The surface this binder covers is mostly helical, a patch where small alanines lie among aromatic and charged side chains. It belongs to a bifunctional DNA-binding transcriptional repressor/NMN adenylyltransferase from Neisseriales, and the 64-residue minibinder meets it with two helices.

Target sequence: MRKIAIVGPESSGKTTLAQDLAQRLACPWVAEYVREYFAARADASYDLQDIIEIARGQLAAEHAAPASTDLVCDTNGLVCKIWAEVRFGVCPPELATLWPAANYALHVLVRPDIPWEPDPLRENPTDRDWLFGLYATALDAAGVPWISVGGSRSERVDAVLAALQH

Starting binder: SKKEGEYKNMQYDFYQQLAEMYRDFKKKMKAGEGDKEEIFKEYREKEDAAFKEFAEKEKEFFAQ

Predicted complex (target, then binder):
């Protein structure tokens, strides 16, 4: 069983990619626990402990999935790590352990948008370009297999499938 | 190593515990019996207790 994690900034199409990829691989996928976490709460305010609990629930949901097939994870502990660092300026040691990076066969980092022209030197990154860089830096530091994907839904799925064959 | 293998067994047992608690939580939520907020609160408390217990086991394991 291979776990494939889909990560990246908000509104980058992670959930769509996770669903499309799971369909192509004929395997289950794990939805974002954060949606359930806040849907059950009367108060939408949160602190660092909430992020830790979200990471815990995401990890638990992964382990509750069927073990006999591949698994596509719509987010994992890396998203929670980046979220904590951006929002609160820290990543507590407990939260760091909730991203067991080596347990995933591949991390797929989704671009929030794709440059239309061959002008990759746009020096003024948006918040999402900056966040994308944070993800890439963390993945490099962890030393795990990862790719970035962009373009259409089919192009993103095809890129992941090609990476899984290597 | 023996110690590496023992730790992996501790992790496996813990991950199975997490899986069981999560499946039970989802089953209760799907059944629709009772207050969903209370079902979720009970799950969060069980999860927190399990993580605290495992952290204590880890500390004892690596303190030797």
């Amino acid at each position: 069983m291979r776990k494939i994690a889909i990560v990246g900034p908000e509104s980058s199409g992670k959930t769509t990619l996770a669903q499309d990829l799971a369909q192509r691989l004929a395997c289950p996928w794990v939805a974002e626990y954060v949606r359930e976490y806040f849907a059950a709460r009367a108060d939408a305010s949160y602190d660092l402990q909430d992020i830790i609990e979200i990471a815990r629930g995401q990890l638990a949901a992964e382990h509750a999935a069927p073990a006999s097939t591949d698994l596509v994870c719509d987010t994992n502990g890396l998203v929670c790590k980046i979220w904590a660092e951006v929002r609160f300026g820290v990543c507590p040691p407990e939260l760091a352990t909730l991203w067991p990076a080596a347990n995933y066969a591949l991390h797929v980092l989704v671009r929030p948008d794709i440059p239309w022209e061959p002008d990759p030197l746009r020096e003024n990154p948006t918040d999402r370009d900056w966040l994308f860089g944070l993800y890439a830096t963390a993945l490099d530091a962890a030393g795990v297999p990862w790719i970035s994907v962009g373009g259409s839904r089919s192009e993103r799925v095809d890129a992941v499938l090609a990476a899984l064959q290597h | 190593s023996k110690k590496e293998g023992e730790y992996k067994n501790m992790q496996y047992d813990f991950y199975q515990q997490l899986a069981e608690m999560y499946r039970d939580f989802k089953k209760k939520m799907k059944a629709g019996e009772g207050d969903k907020e209370e079902i979720f609160k009970e799950y969060r408390e069980k999860e927190d207790a399990a993580f605290k217990e495992f952290a204590e086991k880890e500390k004892e394991f690596f303190a030797q």

Every structure here, and every verdict on binding, comes from computation rather than measurement. Each design is made from, and compared with, the parent sequence, meaning the best so far. Residues belong to the binder unless marked as the target's.

## Design 1

If the parent sequence acquires Y15L and F40L, which way would binding move? Y15, on helix 1, rests against target H63, while F40, on helix 2, lies against target Y33, Y37 and A40.

Prediction: Sharply downward, most likely. No reliable binding arrangement emerges. Leucine may be a poor substitute for a flat ring beside the target's rings, though either change could be responsible.

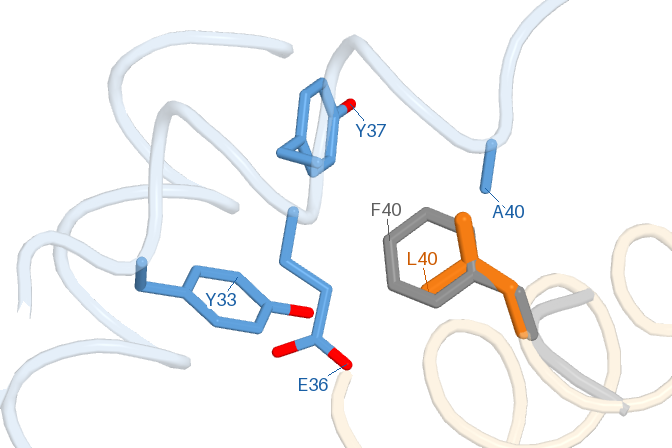
F40L overlaid on the parent's pose near target Y33, Y37 and A40, with the old side chain gray, the new one orange and the target blue. These views use one predicted model apiece and draw its polar contacts as dashes; some don't hold up in repeat predictions, and the text doesn't count them.

## Design 2

Is binding preserved, improved or reduced following L18A, A19Y and E37I? L18 touches target A60, A19 sits against target H63 and A64, and E37 grazes target A40.

Prediction: Greatly reduced. The binder finds no dependable placement. Tyrosine may crowd the space that fits A19, and shortening L18 may cost nonpolar contact.

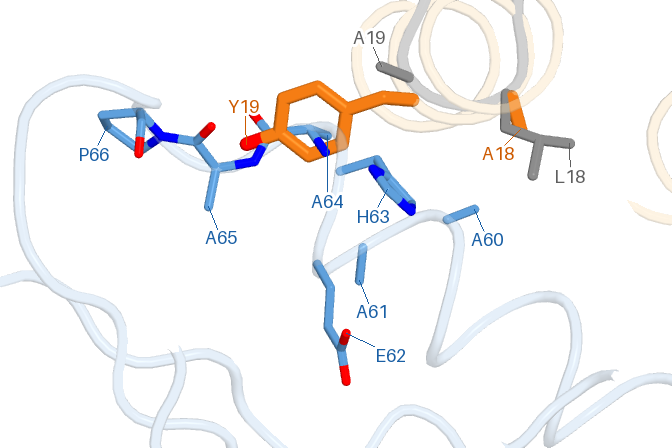
A19Y and L18A overlaid on the parent's pose near target A60, H63 and A64.

## Design 3

Is the F40W, F51Q variant a poorer binder than the parent sequence? F40 meets target Y33, Y37 and A40, and F51, farther along helix 2, covers target R56 and L98.

Prediction: Yes, a much poorer binder. Its position on the target is uncertain. Tryptophan may be too bulky, or polar glutamine may cover the target's leucine poorly.

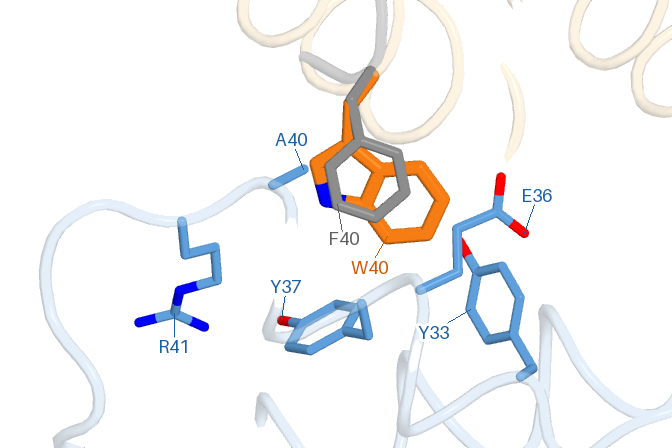
F40W overlaid on the parent's pose near target Y33, Y37 and A40.

## Design 4

Is binding impaired by A19K, E47M and F51N? A19 touches target H63 and A64, and F51 touches target R56 and L98. E47 leans on target R56 and hydrogen-bonds to the backbone of target G57.

Prediction: Yes, severely impaired. No convincing complex forms. A long, charged side chain at 19, a lost hydrogen bond and a missing ring are all plausible causes.

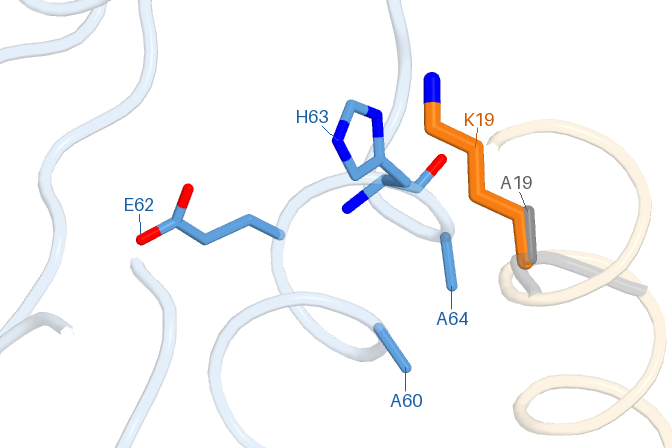
A19K overlaid on the parent's pose near target A60, H63 and A64.

## Design 5

Do A19V, E47L and F51L favor or disfavor binding? Again, A19 faces target H63 and A64, E47 target R56 and G57, and F51 target R56 and L98.

Prediction: They strongly disfavor binding. The binder has no settled placement. All three replacements are nonpolar, so hydrophobicity alone seems insufficient, and shape probably matters.

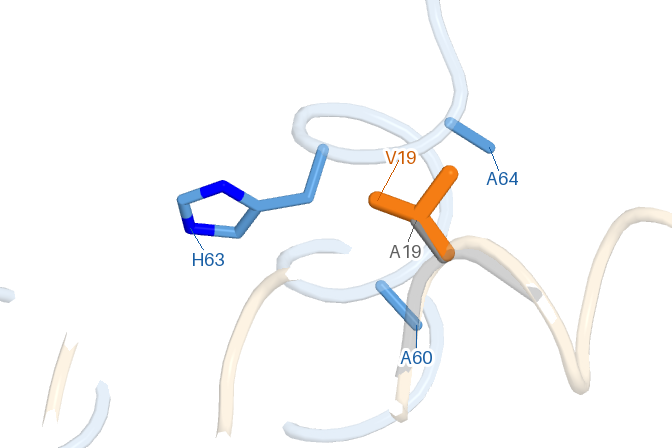
A19V overlaid on the parent's pose near target A60, H63 and A64.

## Design 6

Do E37K and F40H leave binding increased, decreased or unchanged? E37 only brushes target A40, while F40 contacts target Y33, Y37 and A40.

Prediction: Increased. K37 now rests on target A40. H40 hydrogen-bonds to target Y33 and touches target E36 and Y37, although Y22 loses contact with target Y33. Histidine keeps a compact ring and adds a polar partner for the tyrosine hydroxyl, which may help, as may lysine's reach. Both changes enter the parent sequence.

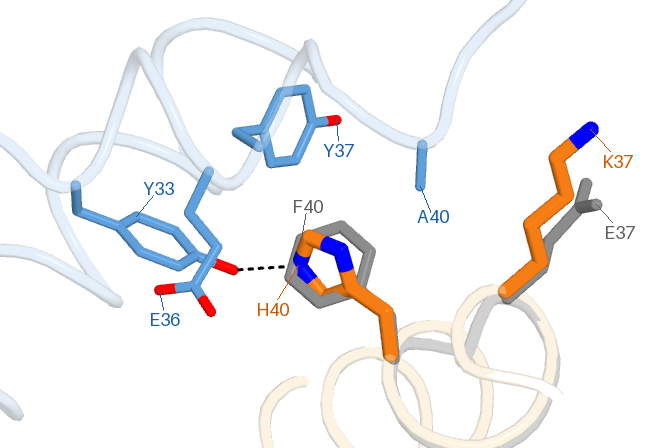
F40H and E37K beside target Y33, E36, Y37 and A40.

## Design 7

Which way would binding move with Y15Q, R44Q and F51Y? Y15 touches target H63, and F51 target R56 and L98. R44 rests on and hydrogen-bonds to target Y37, and forms a salt bridge with target E53, but lies near the like charge of target R41.

Prediction: Probably nowhere. Q15 and Y51 keep their predecessors' contacts, while Q44 only rests on target Y37. L18, H40 and Y43 also lose some packing, and D48 sits near the like charge of target E53. Relief from repulsion by target R41 may offset these losses. The parent sequence stays.

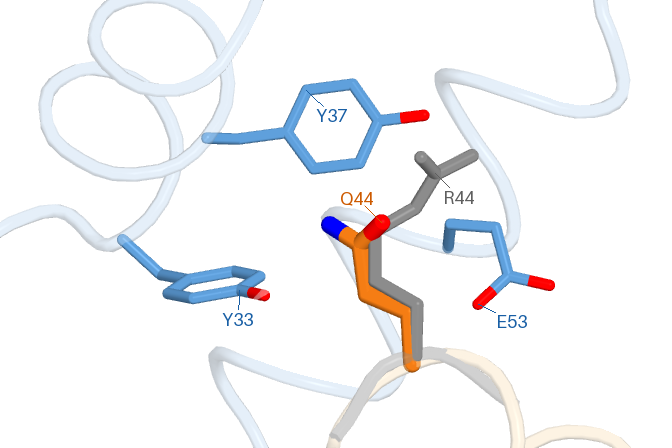
R44Q beside target Y33, Y37 and E53.

## Design 8

Is binding preserved, improved or reduced following R23M, K26L and D48Y? R23 rests on target A64 and hydrogen-bonds to the backbone of target H63 and A64. K26 and D48 form salt bridges with target E36 and R56, respectively.

Prediction: Greatly reduced. No trustworthy arrangement appears. Removing these charged side chains together probably strips away pairings that orient both helices.

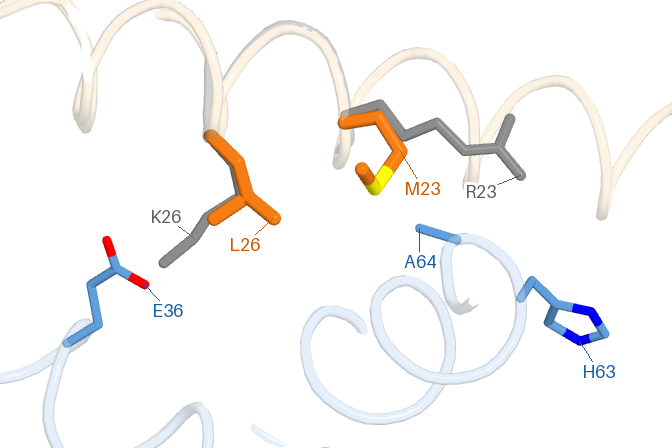
R23M and K26L overlaid on the parent's pose near target E36, H63 and A64.

## Design 9

Is the K37E, Y43R, F51S variant a poorer binder than the parent sequence? K37 touches target A40, Y43 touches target Y33, and F51 covers target R56 and L98.

Prediction: Yes, far poorer. Its placement is unresolved. The starting binder docks with E37, so the loss of two aromatic rings is the likelier explanation.

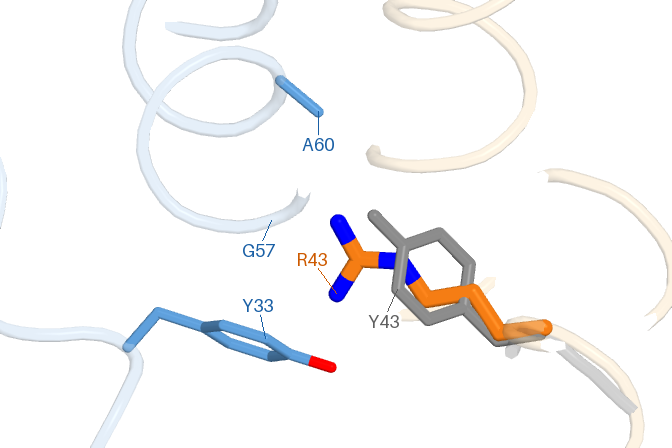
Y43R overlaid on the parent's pose near target Y33, G57 and A60.

## Design 10

Is binding impaired by Y22H, R23T and K26F? On helix 1, Y22 spans target A60, A61 and A64, R23 bonds to the backbone of target H63 and A64, and K26 pairs with target E36.

Prediction: Yes, badly impaired. No firm docking is found. Histidine offers the alanines less nonpolar surface, threonine probably cannot reach the backbone, and phenylalanine cannot form a salt bridge.

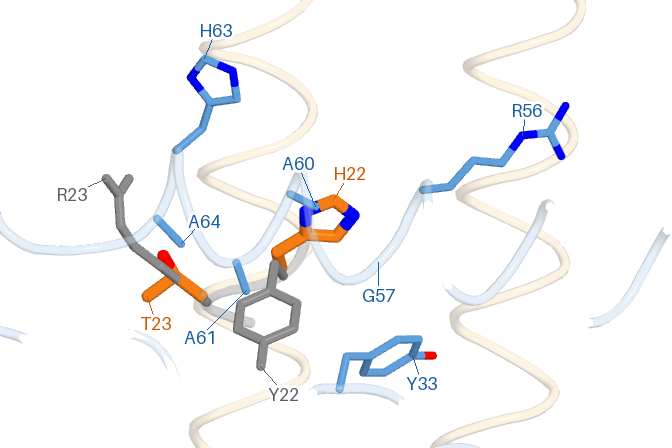
Y22H and R23T overlaid on the parent's pose near target A60, A61, H63 and A64.

## Design 11

Do A19I and K37V favor or disfavor binding? A19 nestles against target H63 and A64, and K37 against target A40.

Prediction: They heavily disfavor binding. The complex is poorly defined. Isoleucine may hold helix 1 away from the target, and both replacements branch near the backbone, which suits helices less well.

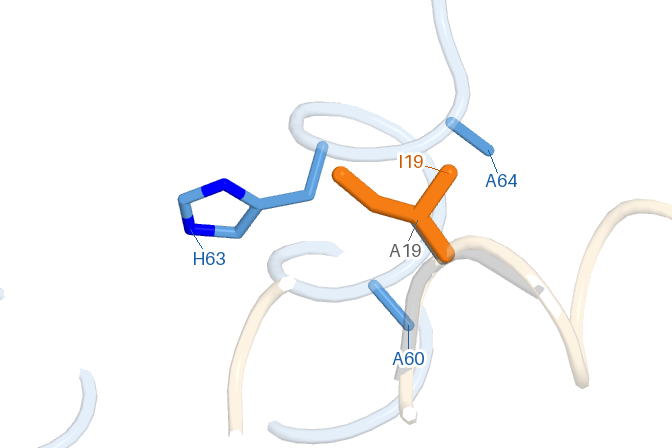
A19I overlaid on the parent's pose near target A60, H63 and A64.

## Design 12

Do F25Y, Y43F and E47Q leave binding increased, decreased or unchanged? F25 touches target E36 and Y43 touches target Y33. E47 leans on target R56 and bonds to the backbone of target G57.

Prediction: Increased. Y25 hydrogen-bonds to target E36, F43 stays against target Y33, and Q47 both rests on target R56 and bonds to its backbone. A hydroxyl suits a carboxylate, and an amide can donate to a backbone carbonyl, so either may contribute. All three changes are carried forward.

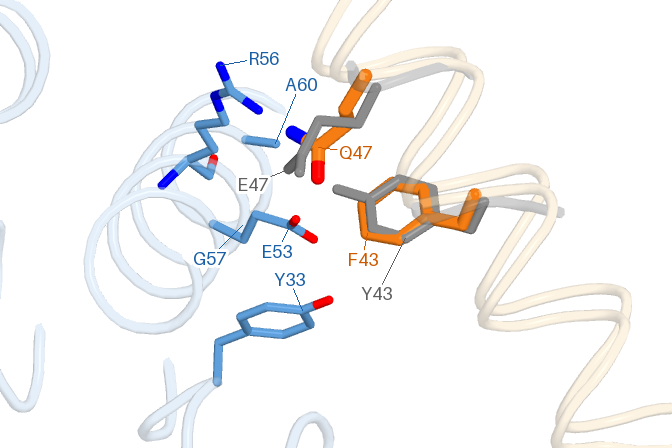
E47Q and Y43F beside target Y33, R56 and G57.

## Design 13

If the parent sequence acquires Y15T, A19F and R44Y, which way would binding move? Y15 touches target H63, A19 touches target H63 and A64, and R44 rests on target Y37 while pairing with target E53.

Prediction: Steeply downward, most likely. No credible placement emerges. Design 7 tolerates changes at 15 and 44, which casts suspicion on the bulky ring at 19 without isolating it.

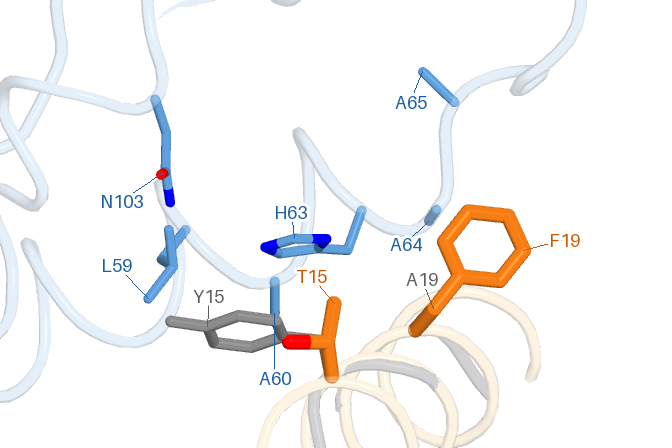
A19F and Y15T overlaid on the parent's pose near target A60, H63 and A64.

## Design 14

Is binding preserved, improved or reduced following Y22R, E33G and Q47F? Y22 covers target A60, A61 and A64, and Q47 touches and bonds to target R56. E33, in the binder's loop, has no lasting target contact.

Prediction: Markedly reduced. The binder lacks a clear resting place. Charged arginine seems ill suited to the alanine patch, and phenylalanine may crowd position 47.

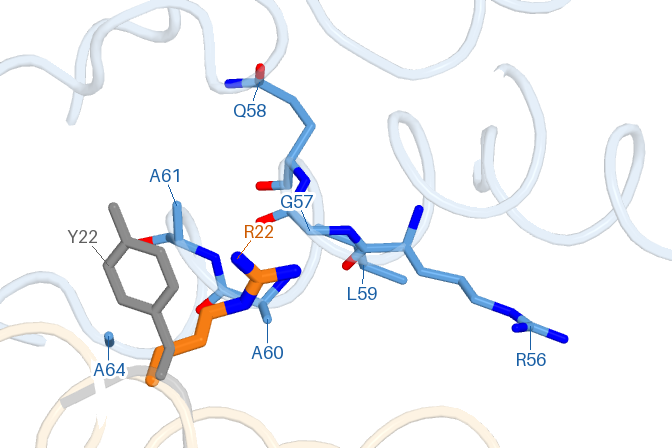
Y22R overlaid on the parent's pose near target A60, A61 and A64.

## Design 15

Is the Y15T, Y22V variant a poorer binder than the parent sequence? Y15 lies on target H63, and Y22 on target A60, A61 and A64.

Prediction: Yes, much poorer. Docking is unreliable. Valine is nonpolar but probably too short to span the alanines, though threonine at 15 may share the blame.

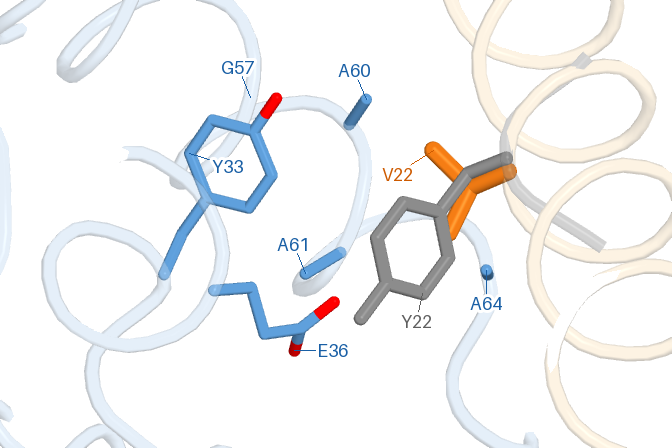
Y22V overlaid on the parent's pose near target A60, A61 and A64.

## Design 16

Is binding impaired by Q47M and F51K? Q47 rests on target R56 and bonds to its backbone, while F51 covers target R56 and L98.

Prediction: Yes, greatly impaired. No well-defined complex results. Lysine removes the ring and would bring a positive charge near the target's arginine, though methionine's part is unknown.

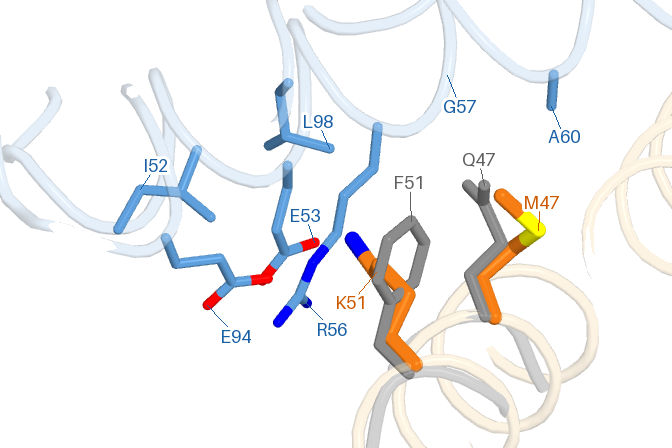
F51K and Q47M overlaid on the parent's pose near target R56 and L98.

## Design 17

Do Y22Q and D48L favor or disfavor binding? Y22 spans target A60, A61 and A64, and D48 forms a salt bridge with target R56.

Prediction: They strongly disfavor binding. The binder's placement becomes doubtful. Each change looks mismatched, putting a polar group against alanines or a nonpolar one where a charge pair was.

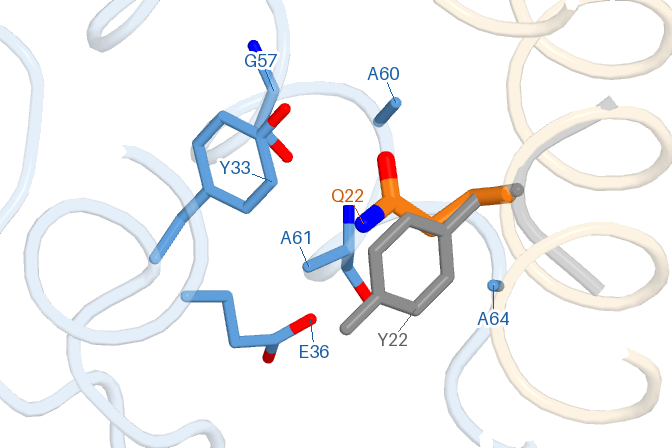
Y22Q overlaid on the parent's pose near target A60, A61 and A64.

## Design 18

Do A19G and Q47L leave binding increased, decreased or unchanged? A19 touches target H63 and A64, and Q47 lies on target R56 with a hydrogen bond to its backbone.

Prediction: Increased. G19 only skims target A60, H63 and A64, and L47 lies on target R56 without the hydrogen bond. These contacts alone do not explain the gain. Glycine may let helix 1 settle closer, and leucine may suit the arginine's nonpolar stem. Leucine at 47 also appears in design 5, suggesting that the trouble there involves 19 or 51. Both changes join the parent sequence.

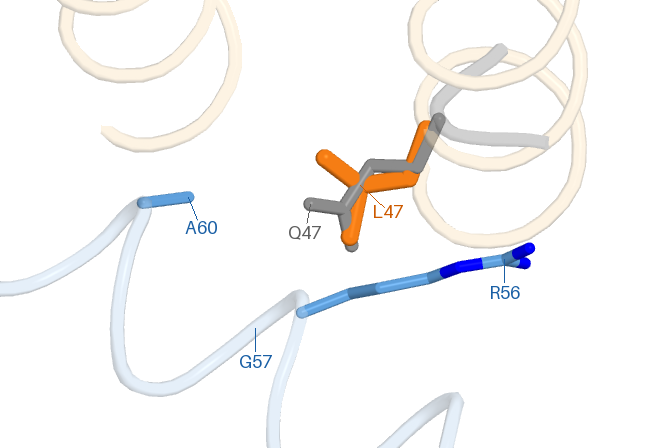
Q47L beside target R56, G57 and A60.

## Design 19

Which way would binding move with Y15E and G34I? Y15 touches target H63, while G34, in the binder's loop, makes no persistent target contact.

Prediction: Probably nowhere. E15 still touches target H63, and I34 makes no lasting contact either. As in design 7, a fairly long polar side chain seems able to replace the ring at 15. The parent sequence stays.

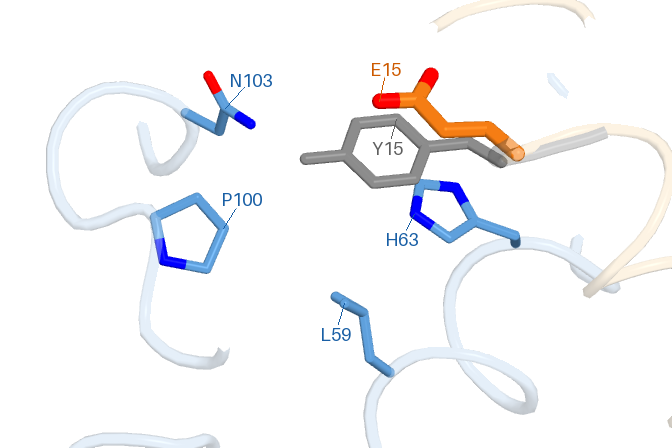
Y15E beside target L59, H63, P100 and N103.

## What the predictions favor

The best overall is design 18, predicted to bind far better than the starting binder, with a confidently modelled interface. It carries A19G, F25Y, E37K, F40H, Y43F and E47L.

Final binder: SKKEGEYKNMQYDFYQQLGEMYRDYKKKMKAGEGDKKEIHKEFREKLDAAFKEFAEKEKEFFAQ

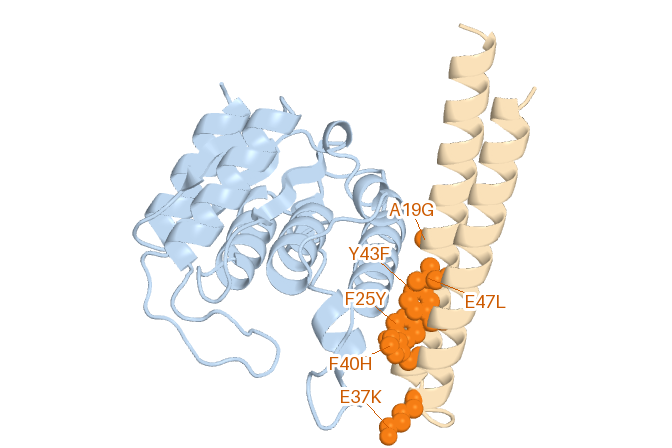
The final complex, with the target pale blue, the binder pale orange and side chains that differ from the start as orange spheres.

Because every design combines changes, the preferences at single positions are inferences. On helix 1, the predictions favor nonpolar cover for the target's alanines: L18 on target L59 and A60, and Y22 across target A60, A61 and A64. Position 19 does best with glycine or alanine, whereas 15 accepts tyrosine, glutamine or glutamate. R23 bonds to the backbone of target A64, while target E36 takes hydrogen bonds from Y22 and Y25 and a salt bridge from K26.

On helix 2, they favor K37 on target A40, a compact polar ring at 40 to bond with target Y33, and an aromatic at 43 beside that same tyrosine. R44 pairs with target E53, though glutamine appears tolerable there. Target R56 is best served by leucine at 47, aspartate at 48, and phenylalanine or tyrosine at 51, which also covers target L98.

The predictions warn against anything larger than alanine at 19, replacing Y22, losing the ring at 51, and trading the charged contacts at 23, 26 and 48 for uncharged side chains.